Nanobody substitutions against a bacterial acyl carrier protein

The target is a bacterial acyl carrier protein, with this sequence: MNSMHAEIRSFVVTNFLFGDTSRAPGDADSLLATGVVDSTGVLELVEFLEGDLGVPVADHETVPANLDSIDNIARFVDKKRAGVSA

The starting nanobody (both chains are numbered sequentially): QVKLEESGGGSVQAGGSLRLSCAASGHTSSIIKMGWFRQVPGKEREGVARIRISDGGTWYADSVRDRFTISQDNAKNTVYLQMNSLKLEDTAIYYCTLVARRPGRKALGIVVWGQGTQVTVSS

Every structure and every effect on binding described here is a computer prediction, not a measurement.

1. The first mutant combines Arg105→Ala, Ala107→Glu and Leu108→Tyr in CDR3, and predicted binding is much weaker than for the starting design. Originally, Arg105 forms salt bridges with target Glu7 and Asp52, Ala107 rests against target Glu47 and Phe48, and Leu108 lies on target Phe11. The mutant cannot be placed reliably on the target, so its contacts are unknown and no single substitution can be blamed.

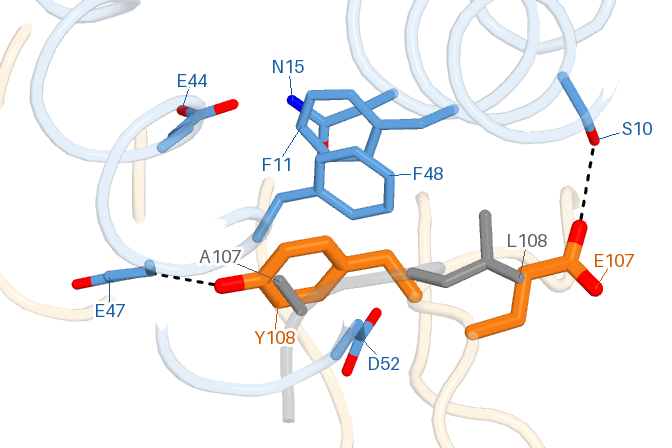
Leu108→Tyr and Ala107→Glu near target Phe11, Glu47, Phe48 and Asp52, with old side chains gray, new ones orange and target residues blue. The close-ups each come from a single predicted structure, whose polar contacts are dashed; a bond that most other predictions lack is treated as absent in the text.

2. Ala107→Glu alone is computed to be strongly unfavorable. The alanine backbone hydrogen-bonds to target Asn15 and Asp52. Glutamate loses the Asn15 bond and brings its negative charge close to target Glu47, so repulsion and crowding are both plausible causes. The starting design remains the incumbent.

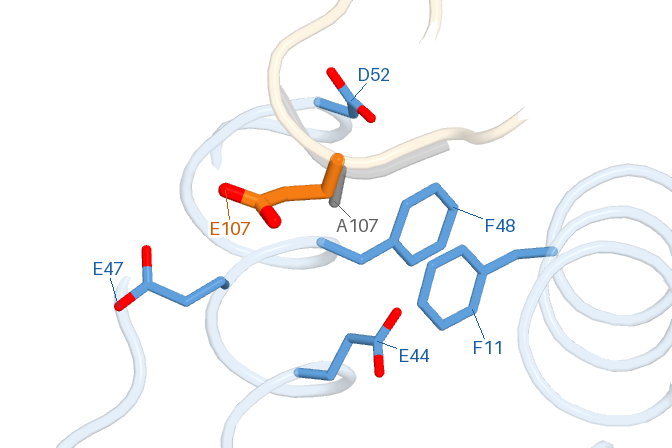
Ala107→Glu with target Glu47, Phe48 and Asp52.

3. With Asp55→Glu and Gly57→Leu in CDR2, plus Ala107→Thr, predicted binding is far weaker. Neither new CDR2 side chain has a lasting contact with the target. Thr107 keeps alanine's interactions and adds a hydrogen bond to target Asp52, while binder Arg52 loses one to target Thr40. A branched side chain may fit poorly at 107, but this mutant cannot separate that from the CDR2 changes.

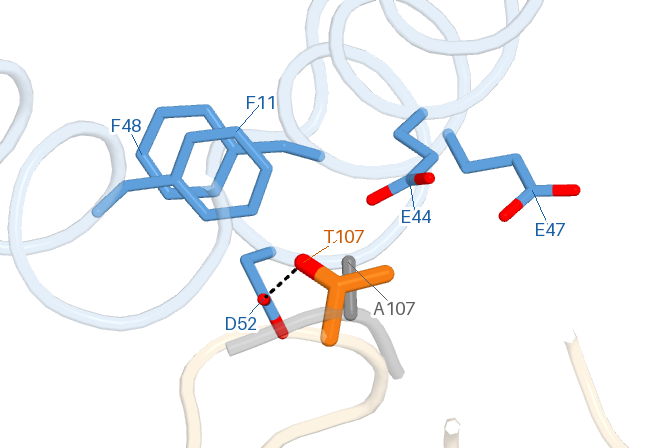
Ala107→Thr with target Glu47, Phe48 and Asp52.

4. Leu108→Met makes predicted binding stronger. Leucine's side chain meets only target Phe11, whereas methionine also reaches Ser10 and Thr14 and preserves the backbone hydrogen bond to Asp52. A longer, unbranched, nonpolar chain probably follows this helix surface more closely. This mutant becomes the incumbent.

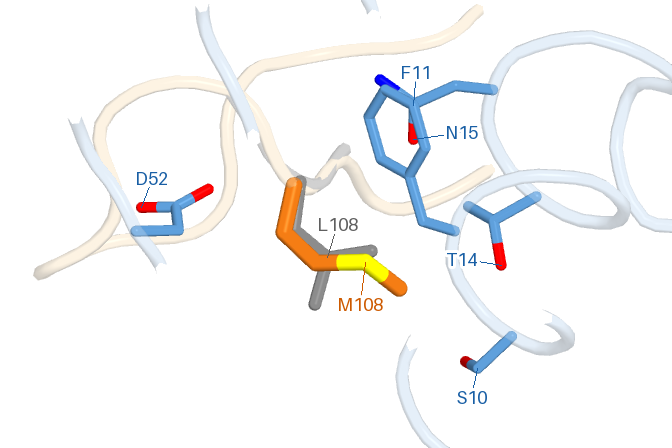
Leu108→Met with target Ser10, Phe11 and Thr14.

5. Gly109→Asp, in CDR3, is computed to be highly unfavorable. The glycine backbone hydrogen-bonds to target Asn15, and with aspartate there the model finds no dependable arrangement of the complex. The loop may pass too close to the target to leave room for a side chain, or need a conformation that glycine adopts most easily.

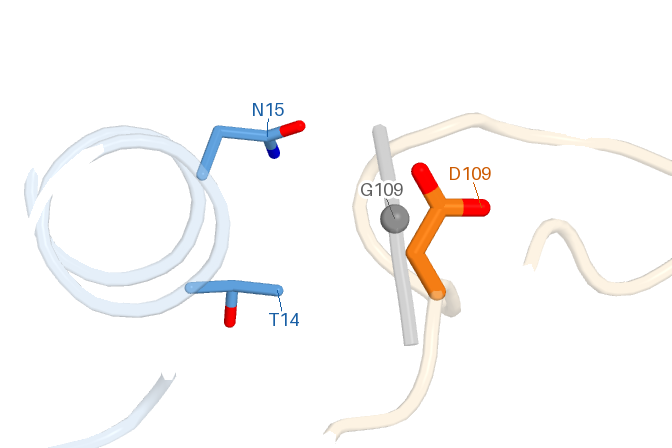
Gly109→Asp with target Thr14 and Asn15.

6. Predicted binding is much weaker with Met108→Lys. Lysine still touches target Ser10 and Phe11, and even hydrogen-bonds to Ser10, but gives up Thr14. Since both side chains are long and flexible, the likely problem is the cost of putting a charge beside an aromatic patch. Met108 stays.

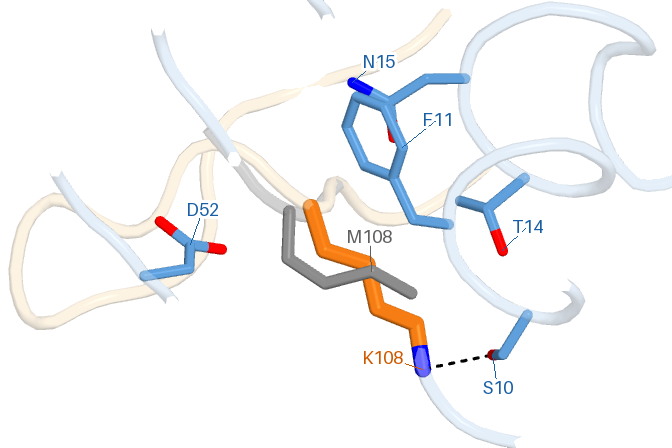
Met108→Lys with target Ser10, Phe11 and Thr14.

7. Lys33→Arg, in CDR1, is computed to be favorable. Like lysine, arginine forms a salt bridge with target Glu44, hydrogen-bonds to the Asn15 backbone and lies against Phe18. It also reaches Phe16, suggesting that its broad, flat guanidinium group suits a site that is both acidic and aromatic. Although binder Val111 loses touch with target Thr14, the new incumbent carries Arg33 along with Met108.

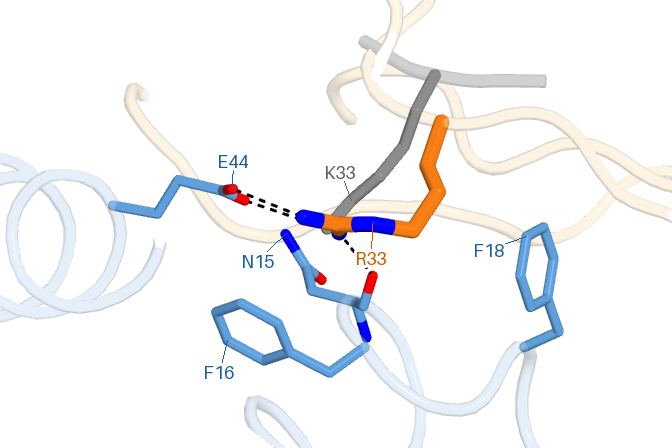
Lys33→Arg with target Asn15, Phe16, Phe18 and Glu44.

8. Next door, Ile32→Tyr gives weaker predicted binding. Isoleucine only grazes target Asn15 and Glu44, while tyrosine settles against Glu44. The contacts do not explain the loss, though a ring beside that carboxylate could hinder its access to water. The incumbent keeps Ile32.

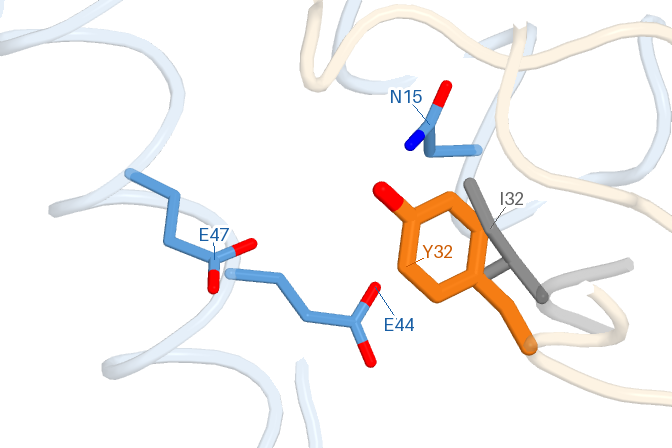
Ile32→Tyr with target Asn15, Glu44 and Glu47.

9. Ser54→Arg, in CDR2, leaves predicted binding about the same. Serine has no persistent target contact, and arginine forms a salt bridge with target Glu47. An exposed ion pair may barely repay the cost of shedding water and immobilizing a long side chain. The substitution is not carried forward.

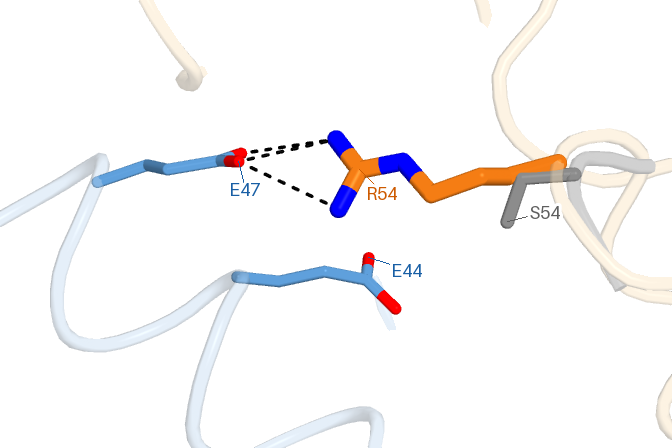
Ser54→Arg with target Glu44 and Glu47.

10. Together, Arg33→Lys, Ala107→Tyr and Met108→Leu are computed to be strongly unfavorable. The reversions give up contact with target Phe16 at position 33 and with target Thr14 at position 108. Tyr107 retains its backbone hydrogen bonds and spreads onto target Gly51 and Asp52. Because the mutant also undoes both earlier gains, the tyrosine's own effect is uncertain. The incumbent is unchanged.

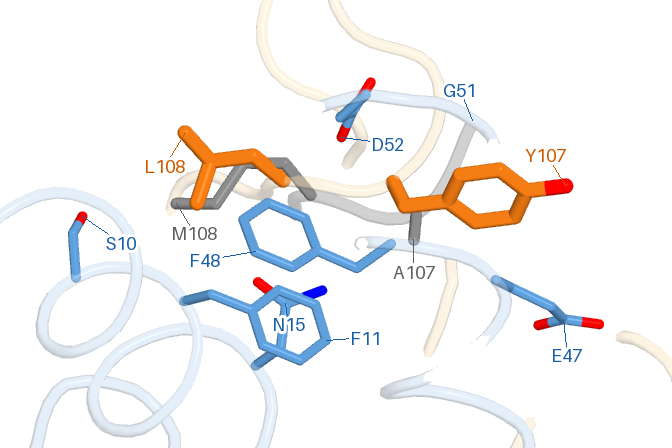
Ala107→Tyr and Met108→Leu with target Phe11, Glu47, Phe48, Gly51 and Asp52.

11. Arg33→Phe makes predicted binding far weaker. The ring sits against target Phe16, Phe18 and Glu44, but can supply neither the salt bridge to Glu44 nor the hydrogen bond to the Asn15 backbone. Lysine and arginine provide both, so aromatic contact alone appears insufficient here. Arg33 stays.

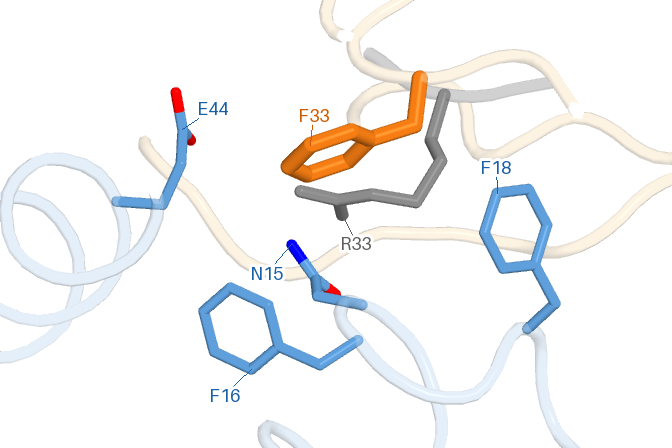
Arg33→Phe with target Asn15, Phe16, Phe18 and Glu44.

12. For Val99→Tyr, in CDR3, predicted binding is again much weaker. Valine nestles against target Asn15 and Phe18, the latter also being surrounded by binder Arg33, Phe37 and Thr97. The tyrosine mutant yields no trustworthy complex, plausibly because a large ring takes space that Phe18 needs.

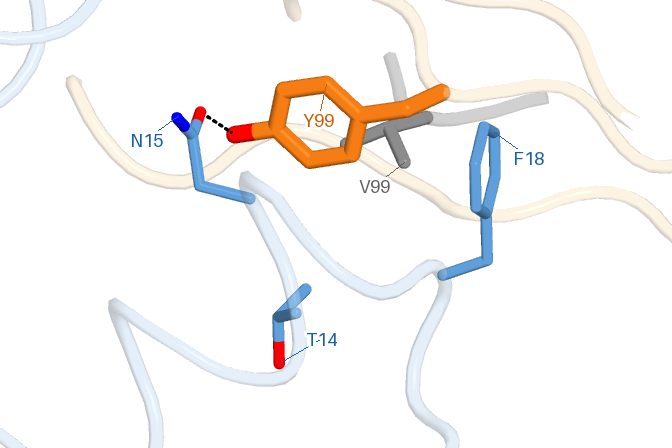
Val99→Tyr with target Thr14, Asn15 and Phe18.

13. Ala107→Lys is computed to be unfavorable. Lysine keeps the backbone hydrogen bonds to target Asn15 and Asp52, but forms no salt bridge despite its acidic surroundings. Meanwhile, binder Arg105 loses its hold on target Asp52, and Lys106 loses contact with target Gly51. Extra bulk seems to disturb the neighboring loop residues even when the charge is complementary, and Ala107 is retained.

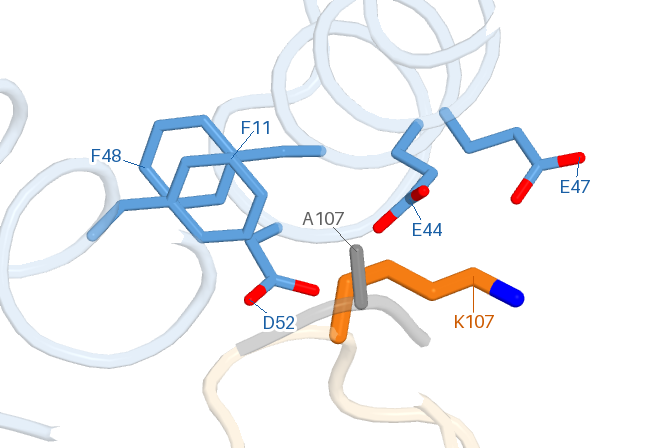
Ala107→Lys with target Glu47, Phe48 and Asp52.

14. With Ile32→Gln, predicted binding is essentially unchanged. Glutamine turns isoleucine's glancing contact with target Asn15 into a hydrogen bond, which may do little more than replace a bond to water. Neither replacement at this peripheral position has helped, and the incumbent stands.

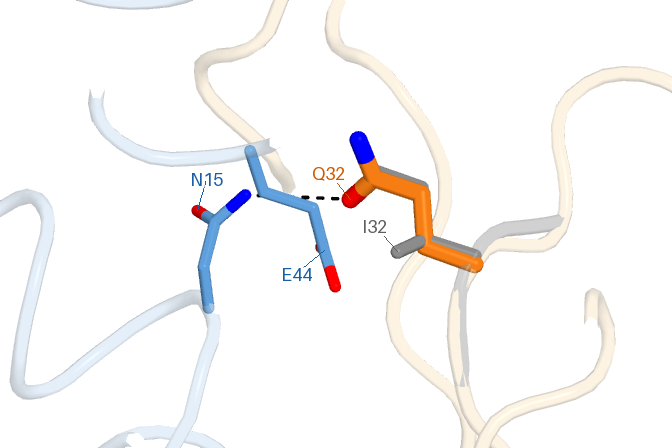
Ile32→Gln with target Asn15 and Glu44.

15. Arg105→Phe is computed to be roughly neutral. Phenylalanine still leans on target Asp52, but the salt bridges to Glu7 and Asp52 are gone. Those ion pairs apparently contribute little net benefit, or the ring's contact makes up for them. The incumbent keeps Arg105.

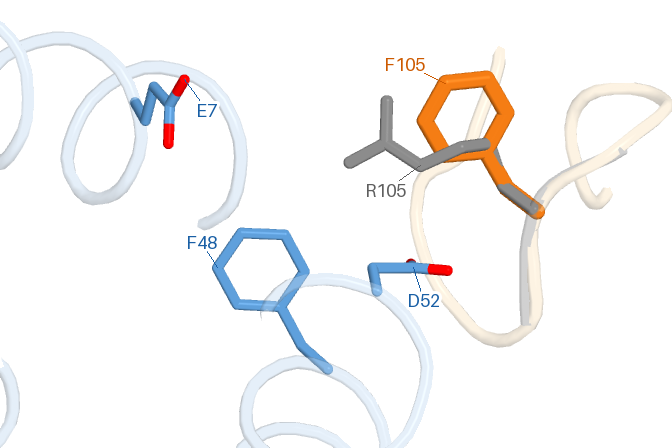
Arg105→Phe with target Glu7, Phe48 and Asp52.

16. Combining Arg50→Gly in CDR2 with Lys106→Arg and Ile110→Glu in CDR3 gives stronger predicted binding. Gly50 loses arginine's hydrogen bond to the target Phe16 backbone and most of its contact with Phe18. Arg106, like lysine, touches target Gly51 and bonds through its backbone to Asp52, while position 110 only brushes target Thr14 before and after. The new contacts appear elsewhere: binder Arg33 against target Asn15, Trp59 against target Arg23, and Met108 against target Phe48. Removing a bulky side chain at 50 may let the partners settle differently, but no substitution is isolated. All three enter the incumbent.

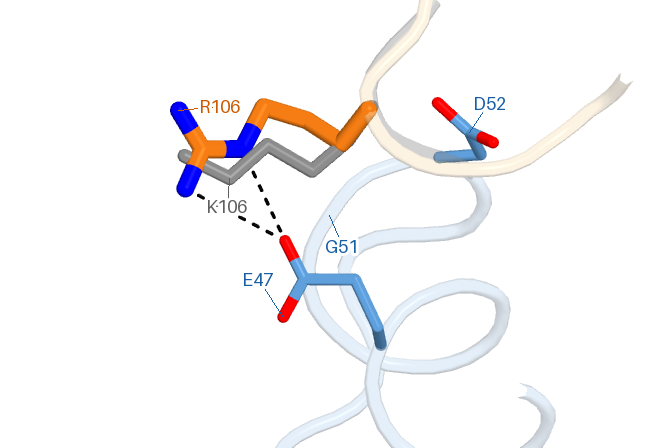
Lys106→Arg with target Glu47, Gly51 and Asp52.

17. Gly109→Thr leaves predicted binding much weaker. The backbone hydrogen bond to target Asn15 disappears, and threonine only skims Thr14 and Asn15. Binder Arg33 also loses some contact with Asn15, while Arg105 and Arg106 loosen from target Asp52. Taken with the aspartate mutant, this suggests that even a modest, uncharged side chain displaces the loop, so Gly109 stays.

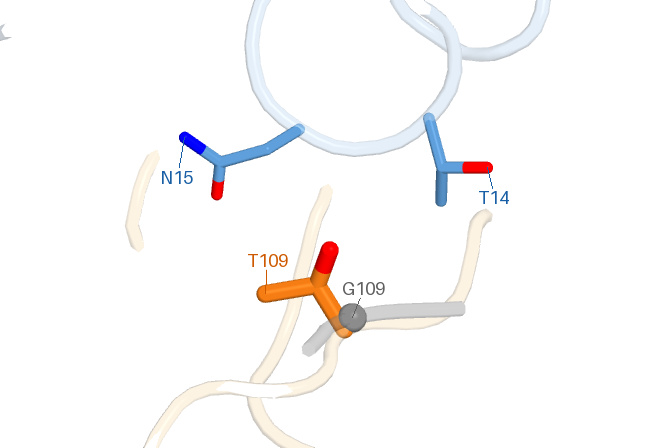
Gly109→Thr with target Thr14 and Asn15.

18. Ala107→Asp is computed to be strongly unfavorable. Of alanine's interactions, only the backbone hydrogen bond to target Asp52 survives, with those to Asn15, Glu47 and Phe48 lost. Binder Arg105 also loses its salt bridge to Asp52, and Arg106 comes away from Gly51 and Asp52. As with glutamate, added bulk and negative charge probably both work against this tight, acidic site. The incumbent keeps Ala107.

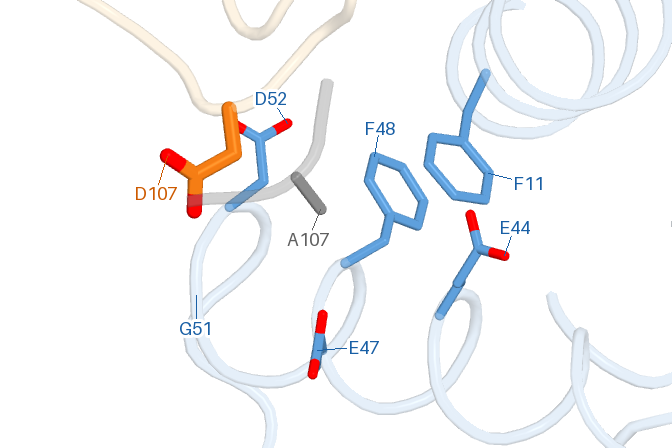
Ala107→Asp with target Glu47, Phe48, Gly51 and Asp52.

The best design overall is mutant 16, which carries Lys33→Arg, Arg50→Gly, Lys106→Arg, Leu108→Met and Ile110→Glu. Its complex is modelled with confidence, and its predicted binding is much stronger than that of the starting nanobody.

Its sequence is: QVKLEESGGGSVQAGGSLRLSCAASGHTSSIIRMGWFRQVPGKEREGVAGIRISDGGTWYADSVRDRFTISQDNAKNTVYLQMNSLKLEDTAIYYCTLVARRPGRRAMGEVVWGQGTQVTVSS

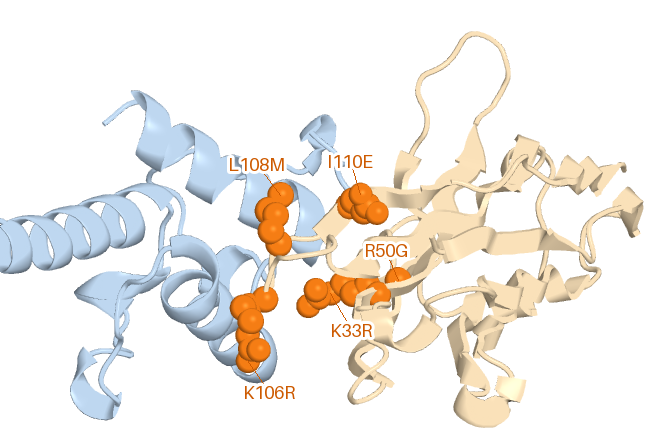
The final complex, with the target pale blue, the binder pale orange and side chains that differ from the start as orange spheres.

For this target, the predictions favor a CDR3 whose backbone lies close enough to hydrogen-bond to target Asn15 and Asp52 through binder positions 106 to 109. That seems to call for a small alanine at 107 and glycine at 109. Between them, position 108 prefers a flexible, nonpolar methionine that covers target Ser10, Phe11, Thr14 and Phe48.

The other apparent anchor is target Phe18, surrounded by binder Arg33, Phe37, Thr97, Val99 and Val111. Position 33 favors a positive hydrogen-bond donor, preferably arginine, that can engage target Glu44 and the Asn15 backbone while lying against the aromatic rings. Position 99 does better with compact valine than with tyrosine. In the final model, binder Arg52 also pairs with target Asp38 and Glu44, although it is never varied. Gly50, Arg106 and Glu110 are supported only as a set.

The predictions argue against larger and especially acidic residues at 107, side chains at 109, lysine at 108, loss of the positive charge at 33, and tyrosine at 32 or 99. Adding a salt bridge at 54 or a hydrogen bond at 32 brings no computed gain, so a close fit at the center appears to matter more than extra polar contacts at the edge.